Student: A glycine stands out in this site on 5-hydroxyisourate hydrolase: it has no side chain, yet a nanobody is modelled hydrogen-bonding to it.

The target is: MSLSTHVLDAAKGLPAAGVAVRLDRRGEDGAWTTLAEASTDADGRIKEWGVLPQEGVHRLTFGTEGLSEFYPEVAVAFTIGDPGRHYHVPLLISPFAYSTYRGS

The starting nanobody is: QVQLQESGGGLVQPGGSLRLSCAASGFISSILLMYWVRQAPEKGLEWVSTIIIGNGITYYKDSVKGRFTVSRDNAKNTLYLQMNSLKPEDAAQYYCATWAIDGGELENYRGQGTQVTVSS

This is the structural model for those sequences.
Amino acid sequence: MSLSTHVLDAAKGLPAAGVAVRLDRRGEDGAWTTLAEASTDADGRIKEWGVLPQEGVHRLTFGTEGLSEFYPEVAVAFTIGDPGRHYHVPLLISPFAYSTYRGS
Amino acid sequence: QVQLQESGGGLVQPGGSLRLSCAASGFISSILLMYWVRQAPEKGLEWVSTIIIGNGITYYKDSVKGRFTVSRDNAKNTLYLQMNSLKPEDAAQYYCATWAIDGGELENYRGQGTQVTVSS
């Protein structure tokens, strides 16, 4: 099982390098535990977290101050139901809009 | 995959106009944004304009605002760049590019380019 992301500056069509991203997992009590922190590489990607995500609700929190003053942080919660598959959760961000989707 | 083919370049006088076209084919439903970059001799690639496919929002480099208009014909899957009031500084090879979902990942595709020459 693996988890990846890709951050794009959607206004300029450029990958966003050096974006800090935190990976959290939600416990049974609803509290978040940080599993890993990483920064996007020169291609705007994170492919390795140093941990194996497990089944459950997770959250990626992107530090986006360099890409948007209005969205200084973007948090995306998602469910890992099958820990054997790969999950890709990218962020496309511009000054006043962002989008994400589940990739294969 | 996505294939891109630019056209519409040519020779114009300063103050003239050109309309560039970029025909997209292949897995075109996966395209999330399309944009124009240009490269002048002895310079690197320079971003010009973007259109976001889902919401239609456009962005322009400051030096071309008010002179260039990016648009897309959804029915023809064609990106356009209307260039008015052309200056010698606008002379360059113009490339159309996209970010698209391919195999679950975001992939960048770029065409071969079309040449714009501005001379008196």
């Amino acid at each position: 099982m693996s988890l990846s992301t890709h951050v794009l500056d959607a206004a300029k069509g450029l990958p966003a390098a050096g974006v800090a991203v935190r990976l959290d997992r939600r416990g049974e009590d609803g509290a978040w535990t940080t599993l890993a922190e990483a920064s996007t590489d020169a291609d705007g990607r994170i492919k390795e977290w140093g941990v194996l995500p497990q089944e459950g609700v997770h959250r990626l929190t992107f530090g986006t101050e360099g890409l948007s003053e209005f969205y200084p942080e973007v948090a995306v919660a998602f469910t890992i139901g099958d820990p054997g598959r790969h999950y890709h959760v990218p962020l496309l961000i511009s000054p006043f809009a962002y989008s994400t989707y589940r990739g294969s | 995959q996505v294939q891109l083919q630019e056209s519409g370049g040519g020779l114009v006088q300063p103050g003239g106009s050109l309309r560039l076209s970029c025909a997209a084919s292949g897995f075109i439903s996966s395209i999330l944004l399309m944009y124009w970059v240009r490269q002048a001799p002895e310079k690197g690639l320079e971003w010009v304009s973007t259109i976001i496919i889902g919401n239609g929002i456009t962005y322009y480099k400051d030096s071309v605002k008010g002179r260039f208009t990016v648009s897309r014909d959804n029915a023809k899957n064609t990106l356009y760049l209307q260039m008015n009031s052309l200056k010698p500084e606008d002379a360059a090879q113009y490339y159309c590019a996209t970010w698209a979902i391919d195999g679950g990942e975001l992939e960048n595709y770029r065409g071969q380019g079309t040449q714009v020459t501005v001379s008196s």

How do they meet?

Tutor: Every structure and outcome here is a computed prediction, not a laboratory measurement. Numbering runs sequentially along each chain, without an antibody scheme. That glycine is target G13, whose backbone bonds to binder Y35 and W99. Nearby, target A10 and A11 meet binder L33, W47, T50, I52 and Y59, while the binder's CDR3 loop reaches target H6, R45 and Y101.

Student: Give a verdict on binder changes L32→V with G103→N: tighter, looser or the same?

Tutor: Tighter, as predicted. In CDR1, the smaller valine keeps leucine's contact with target L92. In CDR3, residue 103 only grazes target S104, before and after. These contacts don't explain the gain, and neither change can be credited alone. This variant becomes the working design.

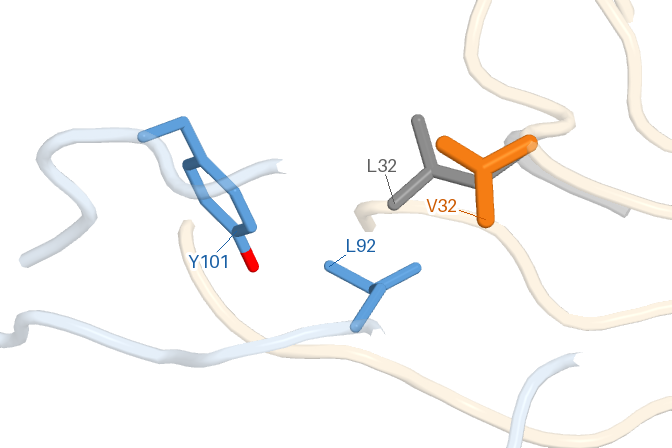
Binder L32→V near target L92 and Y101, with the old side chain gray, the new one orange and target residues blue. Each close-up shows one of several predicted models, with close polar atoms joined by dashes; a bond that most other predictions lack is treated as absent in the text.

Student: Is Y35→V with Y59→R favourable?

Tutor: No, it is predicted to be very unfavourable. Binder Y35 bonds to target G13, while Y59 lies against target A11, S94 and P95 and hydrogen-bonds to S94. The variant has no dependable pose. Losing both aromatic rings may be why, but their effects can't be separated.

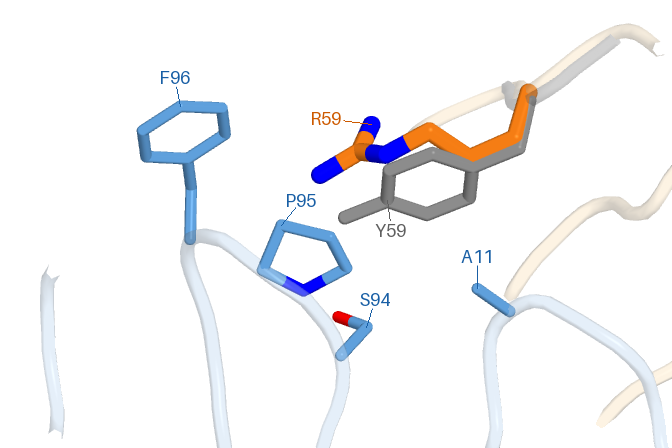
Y59→R overlaid on the earlier pose, beside target A11, S94, P95 and F96.

Student: What happens to binding with I101→R and E105→M?

Tutor: It is expected to drop sharply. Arginine still touches target Y101, but methionine trades glutamate's salt bridge to target R45 for packing against target H88. Binder L106 also loses target L8. Making CDR3 more positive near an arginine plausibly hurts.

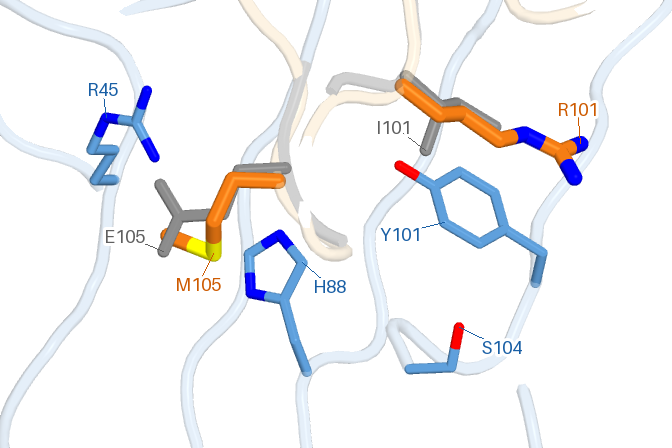
E105→M and I101→R with target R45, H88, Y101 and S104.

Student: How does predicted affinity respond to Y59→F with G104→P?

Tutor: Predicted affinity falls steeply, and no reliable pose emerges. Phenylalanine lacks the hydroxyl that can bond to target S94. Proline restricts the CDR3 backbone where glycine hydrogen-bonds to target Y101. Either could be responsible.

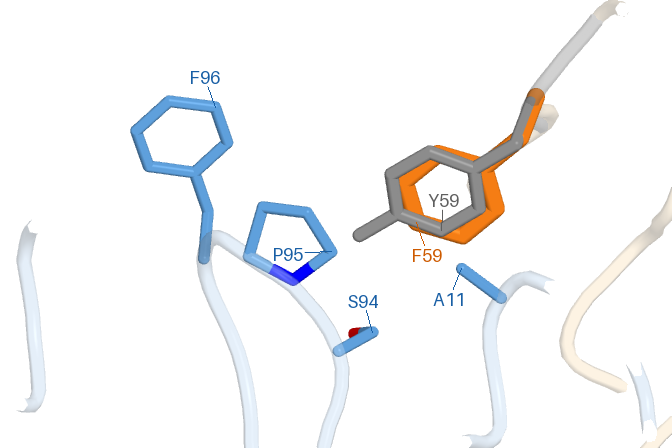
Y59→F overlaid on the earlier pose, beside target A11, S94, P95 and F96.

Student: Does L106→F help or hurt?

Tutor: Neither, in the prediction. This CDR3 leucine rests against target L8, L92 and Y101. Phenylalanine keeps L8 and Y101, gives up L92, and reaches target H6, P90 and L91. The ring apparently fits without adding anything, so the working design keeps leucine.

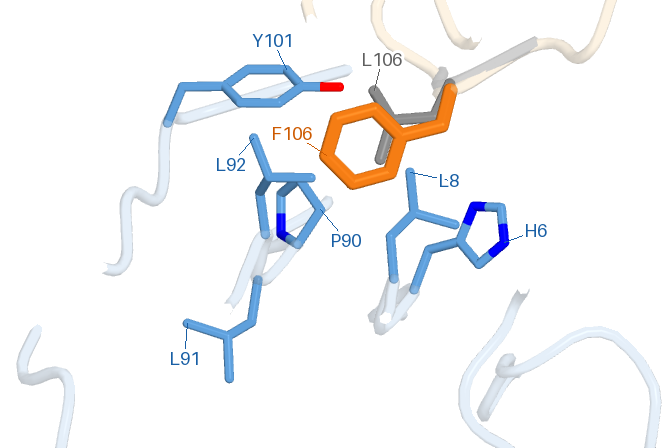
L106→F among target H6, L8, P90, L91, L92 and Y101.

Student: Is L33→D tighter, looser or the same?

Tutor: Far looser, as modelled. This CDR1 leucine covers target A10, and with aspartate the nanobody can't be placed with confidence. Burying a charge against alanine's methyl group probably costs too much.

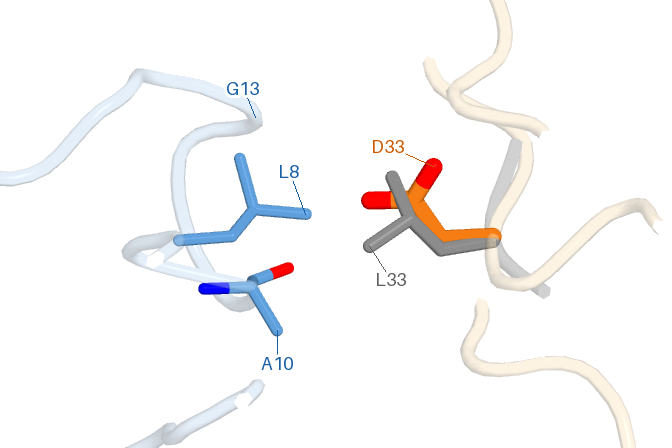
L33→D overlaid on the earlier pose, near target L8, A10 and G13.

Student: Would N55→D be favourable?

Tutor: No, its predicted effect is unfavourable. The CDR2 asparagine just brushes target A97, and aspartate holds no lasting contact. So faint a contact hardly explains the loss.

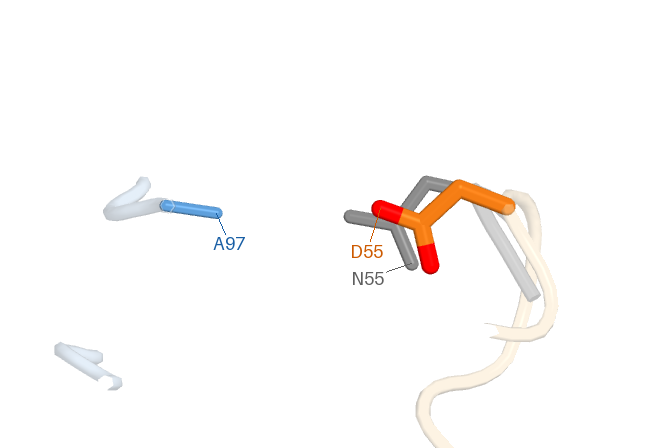
N55→D beside target A97.

Student: What becomes of binding with I52→L and W99→F?

Tutor: It is predicted to go down a long way, with no trustworthy pose. Binder I52 sits against target A10, while W99 spans target L8, G13 and P15 and bonds to G13's backbone. Phenylalanine has no ring NH to donate, which may matter, though reshaping residue 52 could contribute.

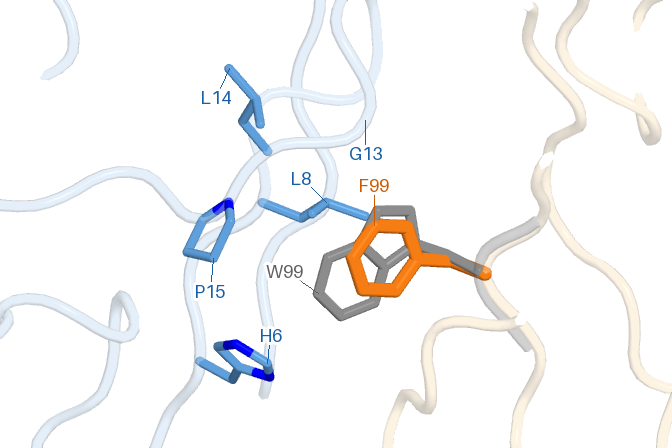
W99→F with target H6, L8, G13, L14 and P15.

Student: Describe the effect of I101→P with L106→F.

Tutor: Predicted affinity falls. Both positions still touch target Y101, but the pose shifts. Although new contacts form, binder V32 leaves target L92, L33 leaves target A10, and Y35 loses its bond to target G13. Since L106→F alone is neutral, suspicion falls on proline, alone or in combination.

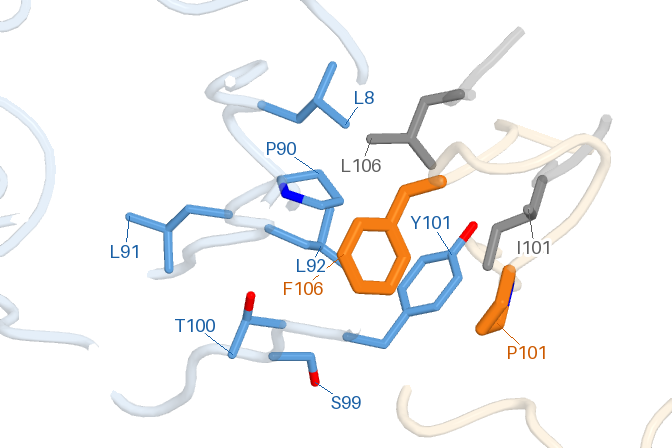
L106→F and I101→P with target L8, P90, L92 and Y101 among their neighbours.

Student: Does T50→I with I101→F help or hurt?

Tutor: It hurts predicted binding. Binder T50 hydrogen-bonds to target A11's backbone, whereas isoleucine, lacking a hydroxyl, only skims target S94 and P95. Binder residue 101 stays against target Y101. The pose moves, with binder Y35 now bonding to target A10, and V32 and L33 losing their packing. Either change might drive that.

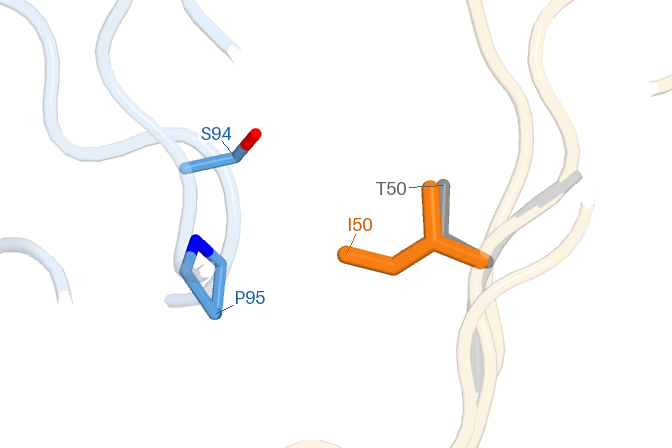
T50→I near target S94 and P95, with the old binder overlaid on the new pose.

Student: Your verdict on N108→L: tighter, looser or the same?

Tutor: Looser, by the prediction. Neither side chain at this CDR3 position keeps hold of the target, so the contacts offer no explanation.

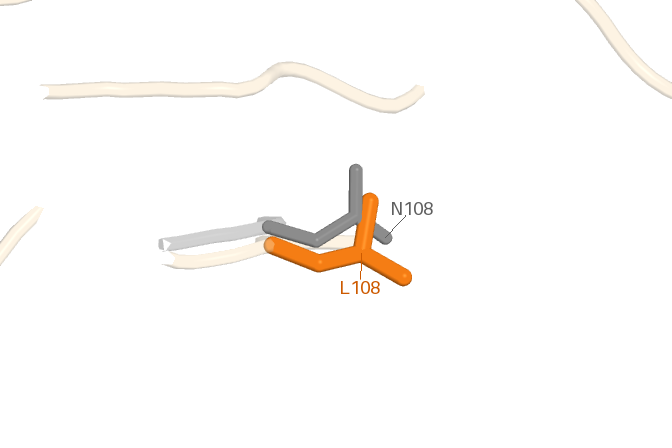
N108→L, with no target residue close enough to draw.

Student: Is W99→I a favourable change?

Tutor: No, it is computed to be strongly unfavourable, leaving the pose uncertain. Here the tryptophan is replaced on its own. Isoleucine, like phenylalanine, offers less surface and no side-chain donor for target G13, suggesting that the indole's breadth, its NH or both matter.

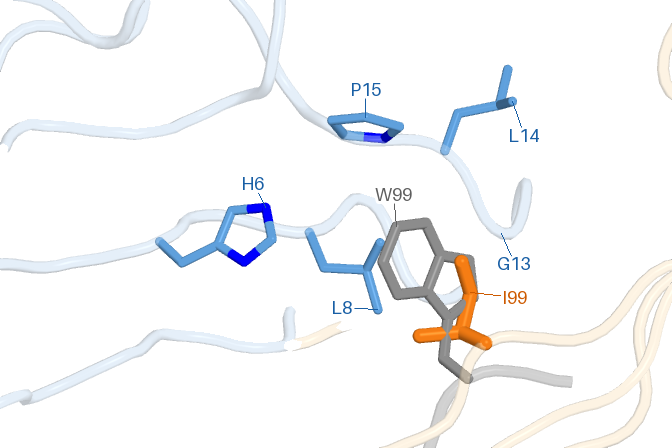
W99→I with target H6, L8, G13, L14 and P15.

Student: What happens to binding in the L106→E variant?

Tutor: It is predicted to go up. Glutamate loses leucine's contact with target L92 but packs against target H6, L8, P90 and Y101. It hydrogen-bonds to target H6, H88 and Y101, and its backbone bonds to target R45. This pocket seems to reward polar partners for its histidines and tyrosine, which neither leucine nor phenylalanine supplies. The working design takes E106.

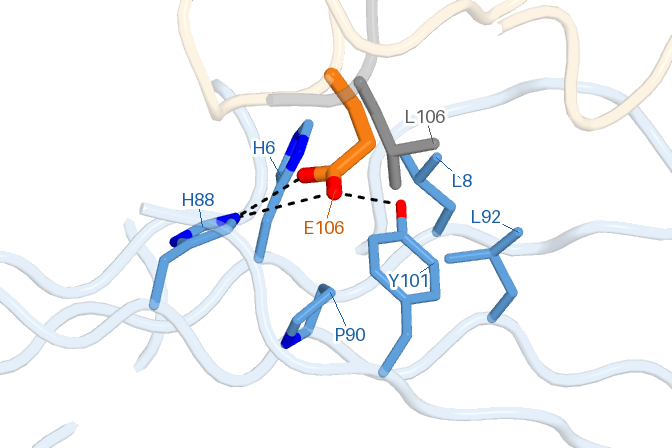
L106→E among target H6, L8, H88, P90, L92 and Y101.

Student: Describe predicted affinity after N103→D.

Tutor: Predicted affinity holds steady. Binder N103 now has no persistent contact, and aspartate only grazes target S104, so the charge probably has little to act on. Asparagine stays.

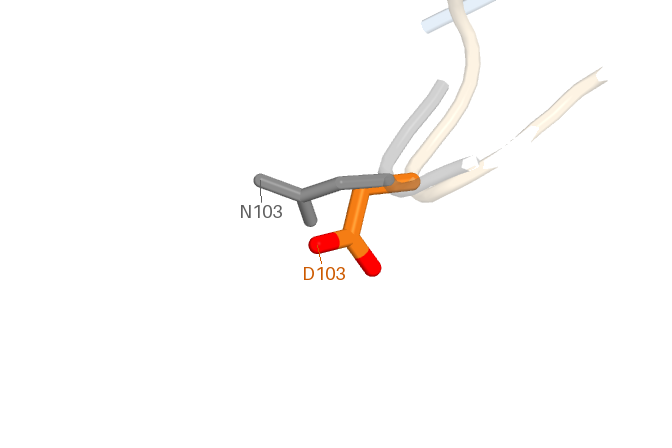
N103→D, with no target residue close enough to draw.

Student: Does L33→D with Y59→I help or hurt?

Tutor: It hurts badly in the prediction, and no convincing pose remains. The changes remove the leucine covering target A10 and the tyrosine bonding to target S94. L33→D is already very damaging alone, so this says little about isoleucine.

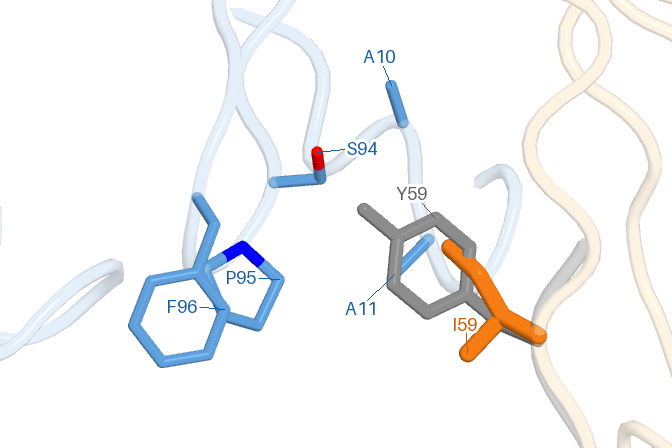
Y59→I overlaid on the earlier pose, beside target A10, A11, S94, P95 and F96.

Student: Tighter, looser or the same for I101→W?

Tutor: Much looser, as computed. Tryptophan keeps target Y101 and adds target G103, and binder V32 also reaches target Y101. However, binder G104 loses its backbone bond to target S104, and binder E105 comes off target H88. The bulk may disturb the neighbouring stretch of CDR3.

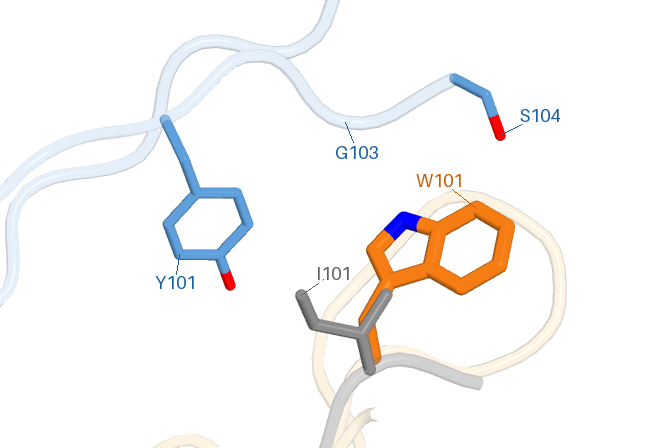
I101→W with target Y101, G103 and S104.

Student: Is V32→L favourable?

Tutor: Yes, it is predicted to be favourable, and the working design regains its original leucine. Both residues touch target L92, though the longer one may fit more snugly. This hints that G103→N supplies the earlier gain, but that change is never tested alone, and binder residue 106 now differs.

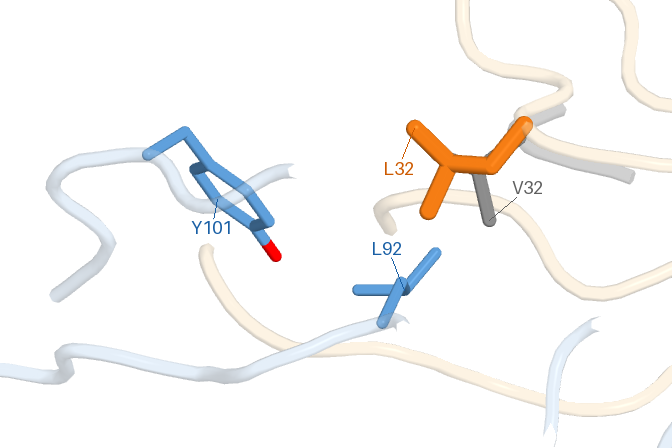
V32→L beside target L92 and Y101.

Student: Which design comes out best overall?

Tutor: This last one, which differs from the start by G103→N and L106→E. Its predicted binding is far better, and its interface is modelled with confidence.

Its sequence is: QVQLQESGGGLVQPGGSLRLSCAASGFISSILLMYWVRQAPEKGLEWVSTIIIGNGITYYKDSVKGRFTVSRDNAKNTLYLQMNSLKPEDAAQYYCATWAIDNGEEENYRGQGTQVTVSS

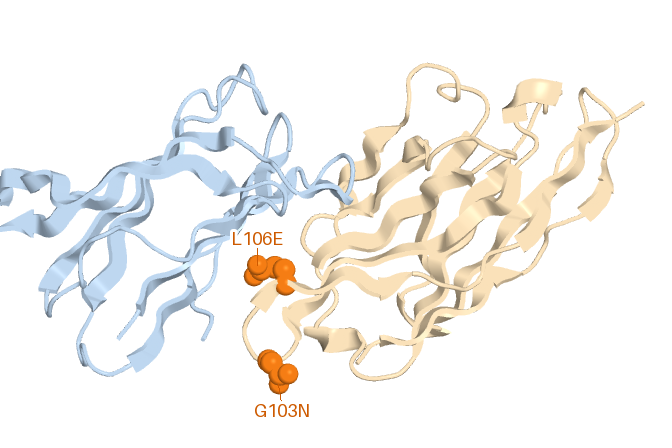
The final complex, with the target pale blue, the binder pale orange and the side chains changed by G103→N and L106→E as orange spheres.

Student: So what does this target want from a binder?

Tutor: The predictions favor glutamate at binder position 106, facing target H6, H88 and Y101, along with tryptophan at 99 over target G13 and nonpolar leucine at 33 against target A10. They prefer leucine to valine at binder 32, and isoleucine to tryptophan at 101. The favored interface also uses hydrogen bonds from binder Y35, T50, Y59 and G104, plus E105's salt bridge to target R45, though those positions are only changed in pairs.

On the binder, the predictions argue against aspartate at 33, smaller side chains at 99 and great bulk at 101. They also favor keeping N55 and N108, even though these make little or no contact with the target.